# Nanobody variants against stress-induced-phosphoprotein 1

The target was stress-induced-phosphoprotein 1 from Endopterygota.

Target sequence: METAKMINLLKEKGNVALGSENYSEAIDIYTKAIQLDDKNHVLYSNRSAAYVKAGKYEEALQDANKTIELNPTWVKGYSRKGTALSFMQKYTEAISAYSDGK

Starting nanobody, numbered sequentially along the chain: QVQLQESGGGLVQAGGSLRLSCAASGSVSSIIIAGWYRQAPGKQRELVAHSHIGGNTEYADSVKGRFTISRDNAKNTVYLQMNSLKPEDTAVYYCNAFVELRDGDVDAYWGQGTQVTVSS

Predicted starting complex, target first:
């Protein structure tokens, strides 16, 4: 099985876990996928979303920033950053992050 | 696609009350940050209140104790209860929302505004 195919299967399995509200499992699965490809911005974006759901806002922000670093033109990275900041009660920074993606 | 529709504005005497509503329709998963802004003629638009999905609220000093922002997440609707109204509250009131869409993107939306006029 190609490494790219394995990463996609892990991403899909992580997405299923996230949709089932199994947030710790989703985070673990995305982390395994990241170990196979640490330059894939979608994986960090997905793990950031899972971290928010798990109440781990600082970790969510770190992954959102990594998403933006890896793909600065992808709107979703800035959405992830804004959302993490908003749960950290940093509303001015959250609004700015949302705007930076536009 | 999301639309915000304000309602509840109008003419009221000083000391009176109004309740503004802002309904979000379209591809709304959730409203992360909702707010009310107002703009009087010849002035810049100013923040009145914010509501975060986690429950925190924030108010401009000029309205604290008189205005209350609230939300009904099941209806994707945000409210502004305005009590003890003063002529200086006269303005167009705009709903603003940072809306999470079904694909996970968060976009900003504005309503077209509703006029509030407070007579002495």
């Amino acid at each position: 099985m190609e490494t790219a195919k394995m990463i996609n299967l892990l991403k899909e399995k992580g997405n299923v876990a996230l949709g089932s509200e199994n947030y710790s499992e989703a985070i673990d699965i995305y982390t395994k996928a990241i170990q196979l490809d640490d330059k894939n911005h979608v994986l960090y974006s997905n793990r950031s979303a899972a971290y928010v759901k798990a109440g781990k806002y600082e970790e969510a922000l770190q992954d959102a920033n990594k998403t933006i670093e890896l793909n600065p033109t992808w709107v979703k990275g800035y959405s992830r950053k804004g959302t993490a900041l908003s749960f950290m009660q940093k509303y001015t920074e959250a609004i700015s992050a949302y705007s930076d993606g536009k | 696609q999301v639309q915000l529709q304000e309602s509840g504005g109008g003419l009221v005497q000083a000391g009176g009350s109004l309740r503004l509503s802002c309904a979000a329709s379209g591809s709304v998963s959730s409203i992360i940050i909702a707010g009310w802004y107002r703009q009087a003629p010849g002035k810049q638009r100013e923040l009145v209140a914010h509501s975060h999905i986690g429950g925190n609220t924030e108010y401009a000093d000029s309205v604290k104790g008189r205005f209350t922002i609230s939300r009904d997440n099941a209806k994707n609707t945000v409210y502004l209860q305005m009590n003890s109204l003063k002529p200086e509250d006269t303005a167009v009131y705009y709903c603003n929302a940072f809306v999470e869409l079904r694909d996970g993107d968060v976009d900003a939306y504005w309503g077209q505004g509703t006029q509030v006029t407070v007579s002495s």

All structures and effects on binding described here came from computational prediction, not from laboratory experiments.

## The contacts with target Lys102, Phe87 and Gln89

The first variant carried D107G in CDR3, where Asp107 had formed a salt bridge with Lys102 in a loop of the target. It was a far poorer predicted binder than the starting design, and could not be placed on the target with confidence. Glycine leaves no side chain to meet the lysine and also loosens the backbone, either of which may have mattered.

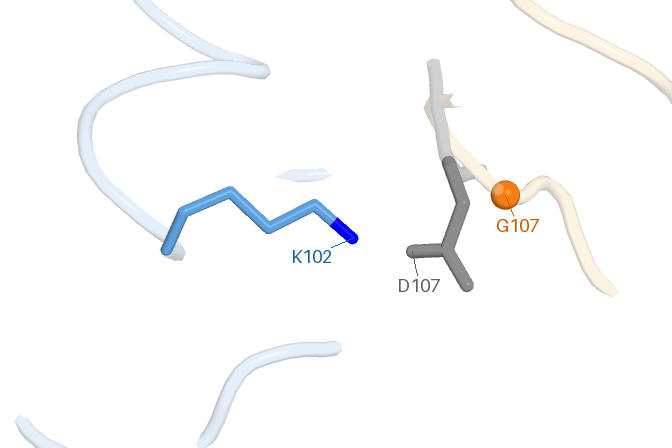
The D107G mutation beside target Lys102, with the old side chain in gray, the new one in orange and the target in blue. Throughout, dashed lines are the polar contacts of just the one model drawn; some don't hold up in repeat predictions, and the text doesn't count them.

In CDR2, I53L altered a residue that packed against Phe87 on a target helix. The mutation was predicted to weaken binding greatly, and no reliable binding mode emerged. Leucine is as large and hydrophobic as isoleucine but branches farther from the backbone, which suggested that side-chain shape mattered here.

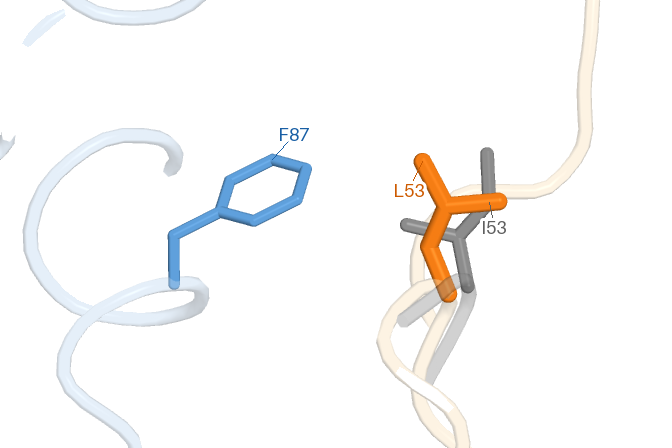
The I53L variant laid onto the earlier design's pose, with target Phe87.

The next variant combined N56L and D107E. Asn56 in CDR2 had only grazed target Gln89 and Tyr91, while Asp107 held the salt bridge to target Lys102. This variant was predicted to bind more weakly than the starting design. Leu56 packed against Gln89 and Tyr91, but Glu107 made only slight contact with Lys102 despite keeping the charge. The longer acid may have been poorly positioned, although the effects of the two mutations could not be separated.

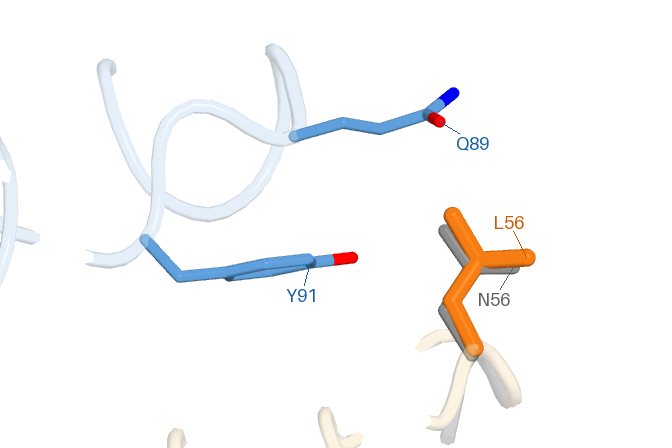
The N56L mutation with target Gln89 and Tyr91.

## CDR3 near target Lys76

D105N removed the charge from a CDR3 residue that formed a salt bridge with Lys76 on a target helix. The mutation was predicted to strengthen binding, and the variant became the current lead. Asn105 merely brushed target Val75, Lys76 and Ser79, while binder Asn56 now packed against target Gln89. These contacts did not readily explain the gain. One possibility was that the salt bridge had not repaid the cost of drawing a charged group out of water.

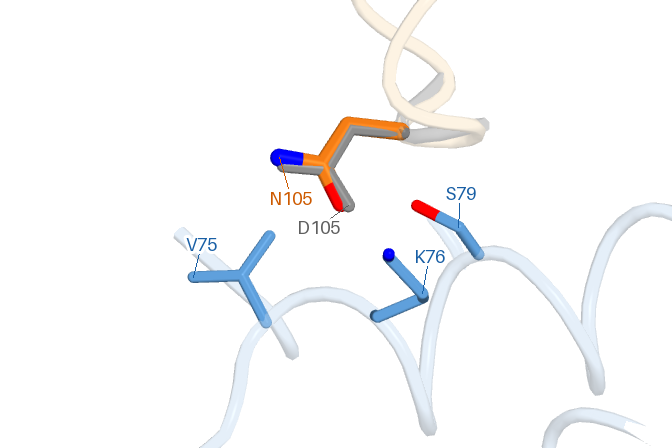
The D105N mutation with target Val75, Lys76 and Ser79.

## CDR1 and CDR2 around target Ser86 and Phe87

Ile32 in CDR1 lay in light contact with target Ser86 and Tyr98, and I32N exchanged it for a polar residue of similar size. The result was a much poorer predicted binder than the current lead, with no dependable position on the target. So little direct contact could hardly account for this, and the isoleucine may instead have supported the nanobody's own loops.

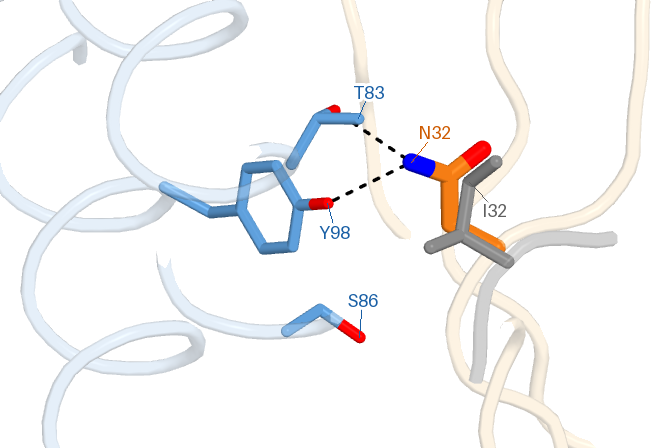
The I32N mutation with target Thr83, Ser86 and Tyr98.

I53H placed an imidazole ring where the isoleucine packed against target Phe87. This variant was predicted to bind far more weakly, and the arrangement of the complex was uncertain. Histidine can stack with phenylalanine, but it is flat and polar. Taken with the leucine result, this pointed to a preference for isoleucine's particular hydrophobic shape.

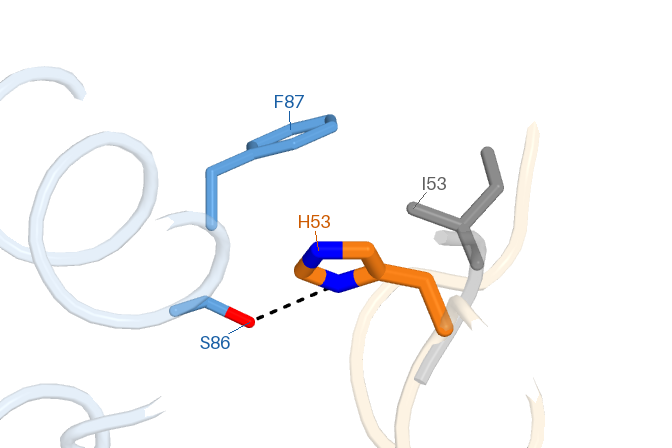
The I53H mutation with target Ser86 and Phe87.

## CDR3 along the target helices

G104F introduced a large aromatic side chain at a CDR3 glycine that skimmed target Ser79 and Arg80. It was predicted to weaken binding sharply. Phe104 found no real packing and only grazed Ser79. Glycine permits backbone angles that are unfavorable for other residues, and the loop may have relied on that freedom.

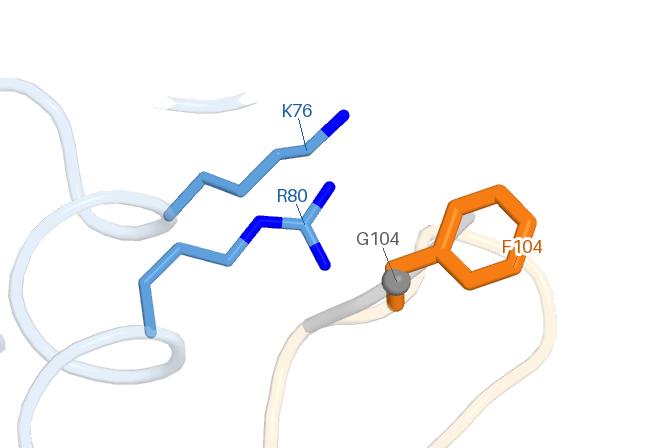
The G104F mutation with target Lys76 and Arg80.

F98Y added a hydroxyl to binder Phe98, a CDR3 residue that packed against Ile95 and Tyr98 on a target helix. The variant was a better predicted binder and took over as the current lead, with D105N retained. The new tyrosine packed against the same residues, and the salt bridge from binder Asp107 to target Lys102 disappeared. The hydroxyl may have suited a partly exposed site, but no new hydrogen bond to the target explained the improvement.

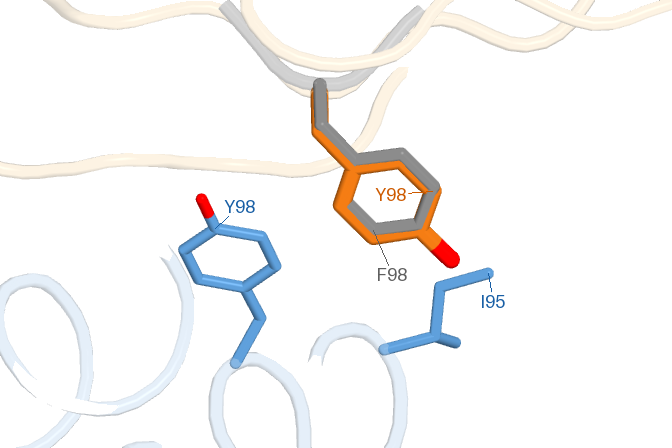
The F98Y mutation with target Ile95 and Tyr98.

G54S and D103G were then tested together. Gly54 in CDR2 had just reached target Phe87, and Asp103 in CDR3 had made a backbone hydrogen bond to target Lys76. The pair was predicted to strengthen binding, and both mutations were carried forward in the current lead. Ser54 packed against Phe87, Gly103 kept the backbone bond, and the salt bridge between binder Asp107 and target Lys102 returned. The serine may have filled a small gap, and a backbone bond needs no acidic side chain, but neither mutation could be credited alone.

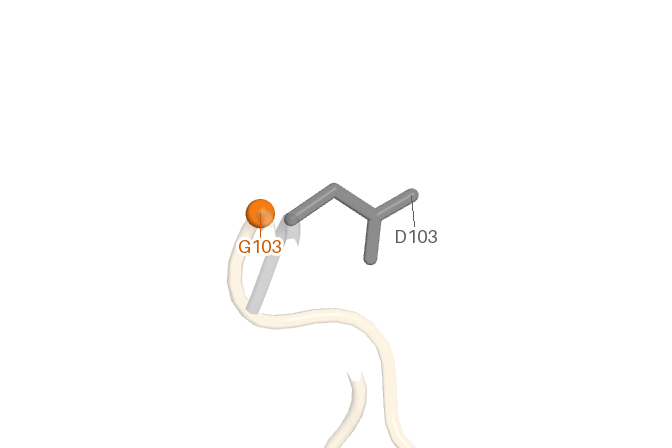
The D103G mutation, with no target residue close enough to be drawn.

## Side chains facing target Ser79, Ser86 and Phe87

S54F replaced the serine that lay against target Phe87 with an aromatic residue. The variant was predicted to bind much more weakly than the current lead. Phe54 packed against target Tyr57 and Phe87, and binder Asn56 gained a hydrogen bond to target Gln89. However, binder Ile33 lost its packing against target Ser86, and binder His52 lost its hydrogen bonding to the same residue. The bulky ring appeared to have shifted the nanobody, trading central contacts for peripheral ones.

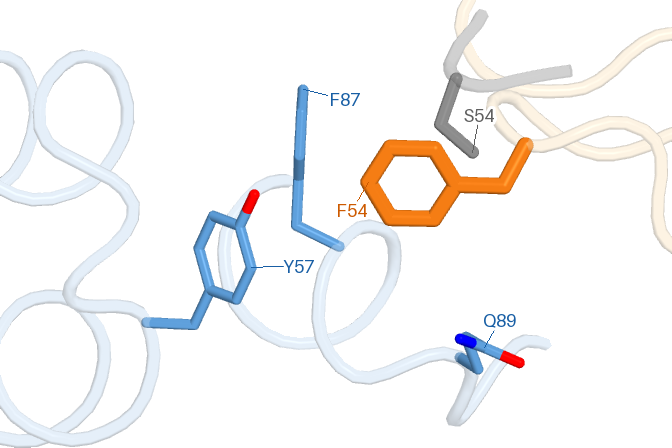
The S54F mutation with target Tyr57, Phe87 and Gln89.

In CDR3, V106A shortened a residue that packed against target Ser79 and Tyr98 and made a backbone hydrogen bond to Ser79. It gave a far poorer predicted binder. Ala106 kept the hydrogen bond and the same packing partners, so the pattern of contacts offered no explanation. Valine's extra methyl groups probably filled the space between these target residues more completely.

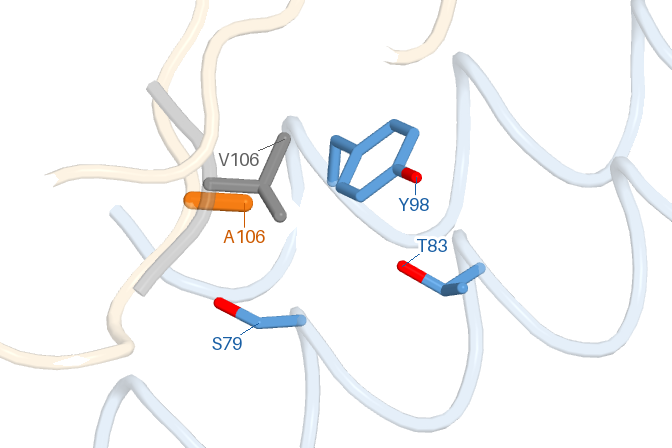
The V106A mutation with target Ser79, Thr83 and Tyr98.

H52Y changed a CDR2 residue that hydrogen-bonded to the backbone and side chain of target Ser86 and packed against target Ser86, Phe87 and Tyr91. The mutation was predicted to weaken binding substantially. Tyr52 retained only the packing against Tyr91, and binder Ile33 moved from target Ser86 to Ile95. New hydrogen bonds, from binder Ser54 to target Tyr91 and from binder Asn56 to target Gln89, did not compensate. Histidine's compact ring, with nitrogens able to donate or accept hydrogen bonds, seemed to match Ser86 in a way that the longer tyrosine could not.

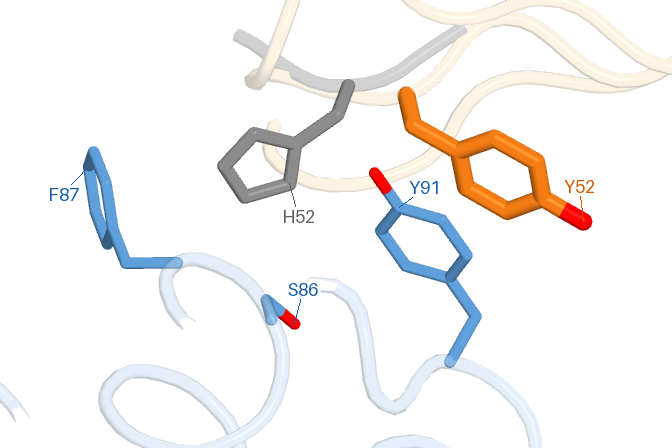
The H52Y mutation with target Ser86, Phe87 and Tyr91.

## CDR1 and the neighboring loops

I32Y was paired with G104T. Ile32 had lightly touched target Ser86 and Tyr98, and Gly104 had skimmed target Lys76, Ser79 and Arg80. Together the mutations made a poorer predicted binder than the current lead. Tyr32 packed against target Thr83 and Phe87, whereas Thr104 only brushed Lys76. Losing the glycine may have strained CDR3, as suspected for G104F, but the tyrosine could also have contributed.

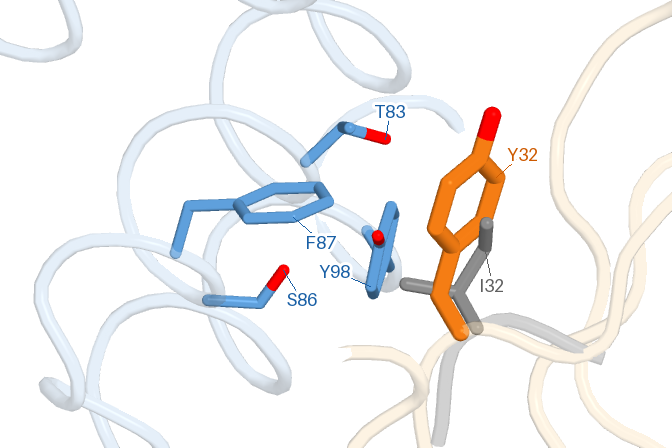
The I32Y mutation with target Thr83, Ser86, Phe87 and Tyr98.

Another variant combined I32A with I53T, shrinking both the isoleucine near target Ser86 and Tyr98 and the one against target Phe87. It was predicted to bind far more weakly. Ala32 made only marginal contact with Tyr98, while Thr53 still packed against Phe87. Threonine keeps isoleucine's branching next to the backbone but is smaller and more polar. Reduced hydrophobic bulk at either position was a plausible cause.

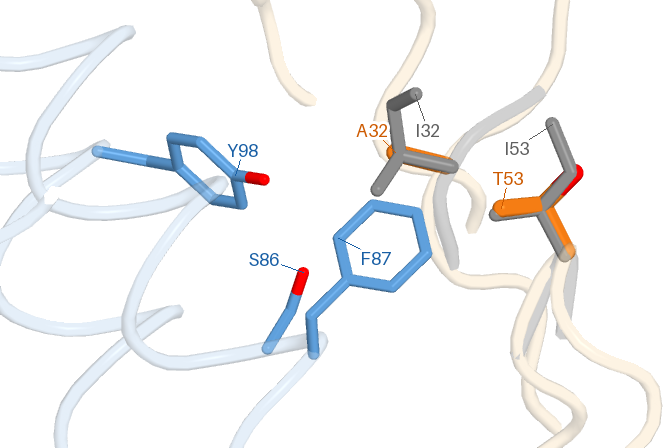
The I53T and I32A mutations with target Ser86, Phe87 and Tyr98.

I33D put an acid in place of the CDR1 isoleucine that packed against target Ser86. It was predicted to weaken binding severely. Asp33 hydrogen-bonded to target Ser86 and Tyr98 and packed against the latter, and binder His50 gained packing against target Tyr91. Binder His52, however, lost its bond to the backbone of Ser86. The new bonds probably could not offset that disruption and the cost of burying a charge among largely nonpolar neighbors.

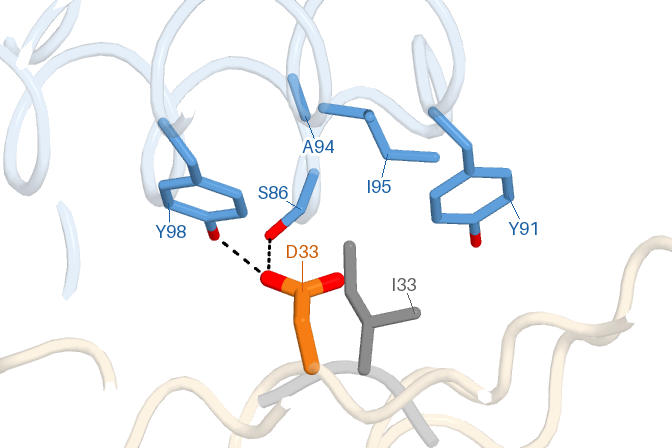
The I33D mutation with target Ser86, Tyr91, Ala94, Ile95 and Tyr98.

## CDR3 from target Lys76 to Lys102

Y98F and G104N restored the original phenylalanine where the binder's tyrosine packed against target Ile95 and Tyr98, and replaced the glycine that skimmed target Lys76, Ser79 and Arg80. This variant was a poorer predicted binder than the current lead. Both new residues kept their predecessors' contacts, which therefore did not explain the decline. The result agreed with the earlier preferences for tyrosine at position 98 and glycine at 104, without showing which mattered more.

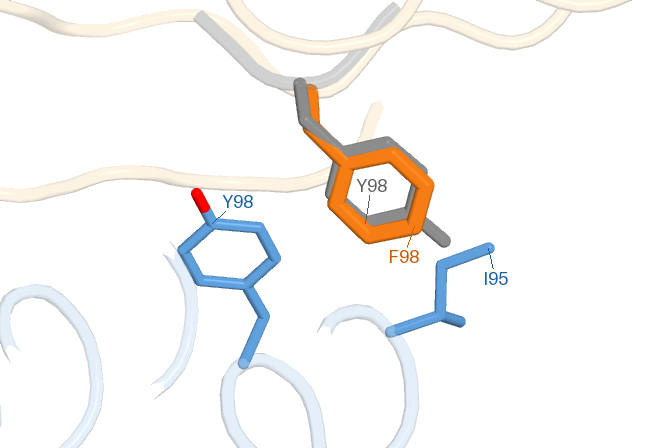
The Y98F mutation with target Ile95 and Tyr98.

D107W substituted a large, uncharged ring for the aspartate that formed the salt bridge with target Lys102. Predicted binding was essentially unchanged, and the current lead was kept. Trp107 packed against target Val75 and Lys102, which apparently made up for the lost charge pairing. Alongside the glycine and glutamate variants, this suggested that the position needed substantial contact with the target, though not necessarily a salt bridge.

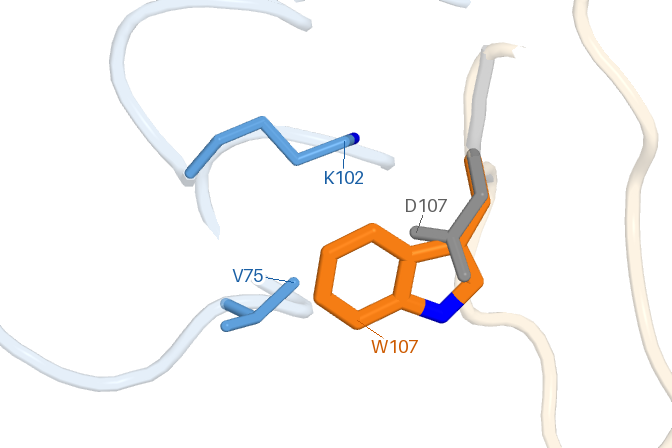
The D107W mutation with target Val75 and Lys102.

## What the target wants from a binder

The best design overall carried G54S, F98Y, D103G and D105N. It was predicted to bind far more tightly than the starting nanobody, and its interface was modelled with confidence.

Final sequence: QVQLQESGGGLVQAGGSLRLSCAASGSVSSIIIAGWYRQAPGKQRELVAHSHISGNTEYADSVKGRFTISRDNAKNTVYLQMNSLKPEDTAVYYCNAYVELRGGNVDAYWGQGTQVTVSS

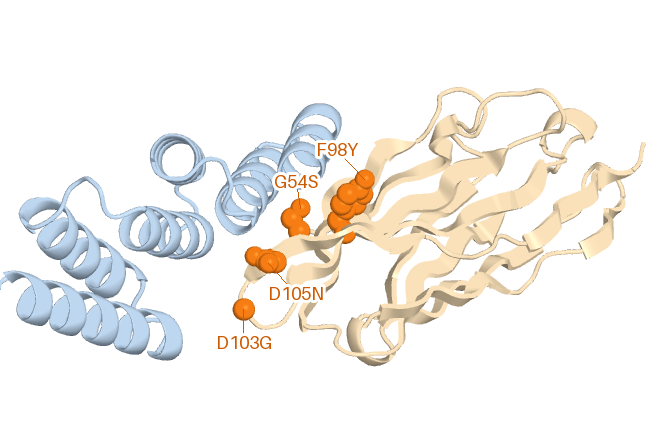
The whole final complex, with the target in pale blue, the binder in pale orange and the side chains that differ from the start as orange spheres.

Around target Ser86, Phe87 and Tyr91, the predictions favored a closely fitted set of binder side chains: His52 for hydrogen bonding and packing, the hydrophobic Ile33 and Ile53, and a small residue such as serine at position 54. They also favored keeping binder Ile32, despite its slight direct contact.

In CDR3, the predictions favored tyrosine at position 98 against target Ile95 and Tyr98, and valine at 106 against target Ser79 and Tyr98. Near target Lys76, they favored a small, uncharged stretch of Gly103, Gly104 and Asn105, hydrogen-bonded to the target through the backbone of Gly103. Position 107 could meet target Lys102 about equally well with aspartate's charge or tryptophan's surface.

The predictions argued against large aromatic residues at binder positions 52, 54 and 104, a charge at 33, polarity at 32, any of the tested replacements for Ile53, and trimming the side chains at 106 or 107. New contacts at the margins were a poor exchange whenever they came at the expense of the fit around target Ser86.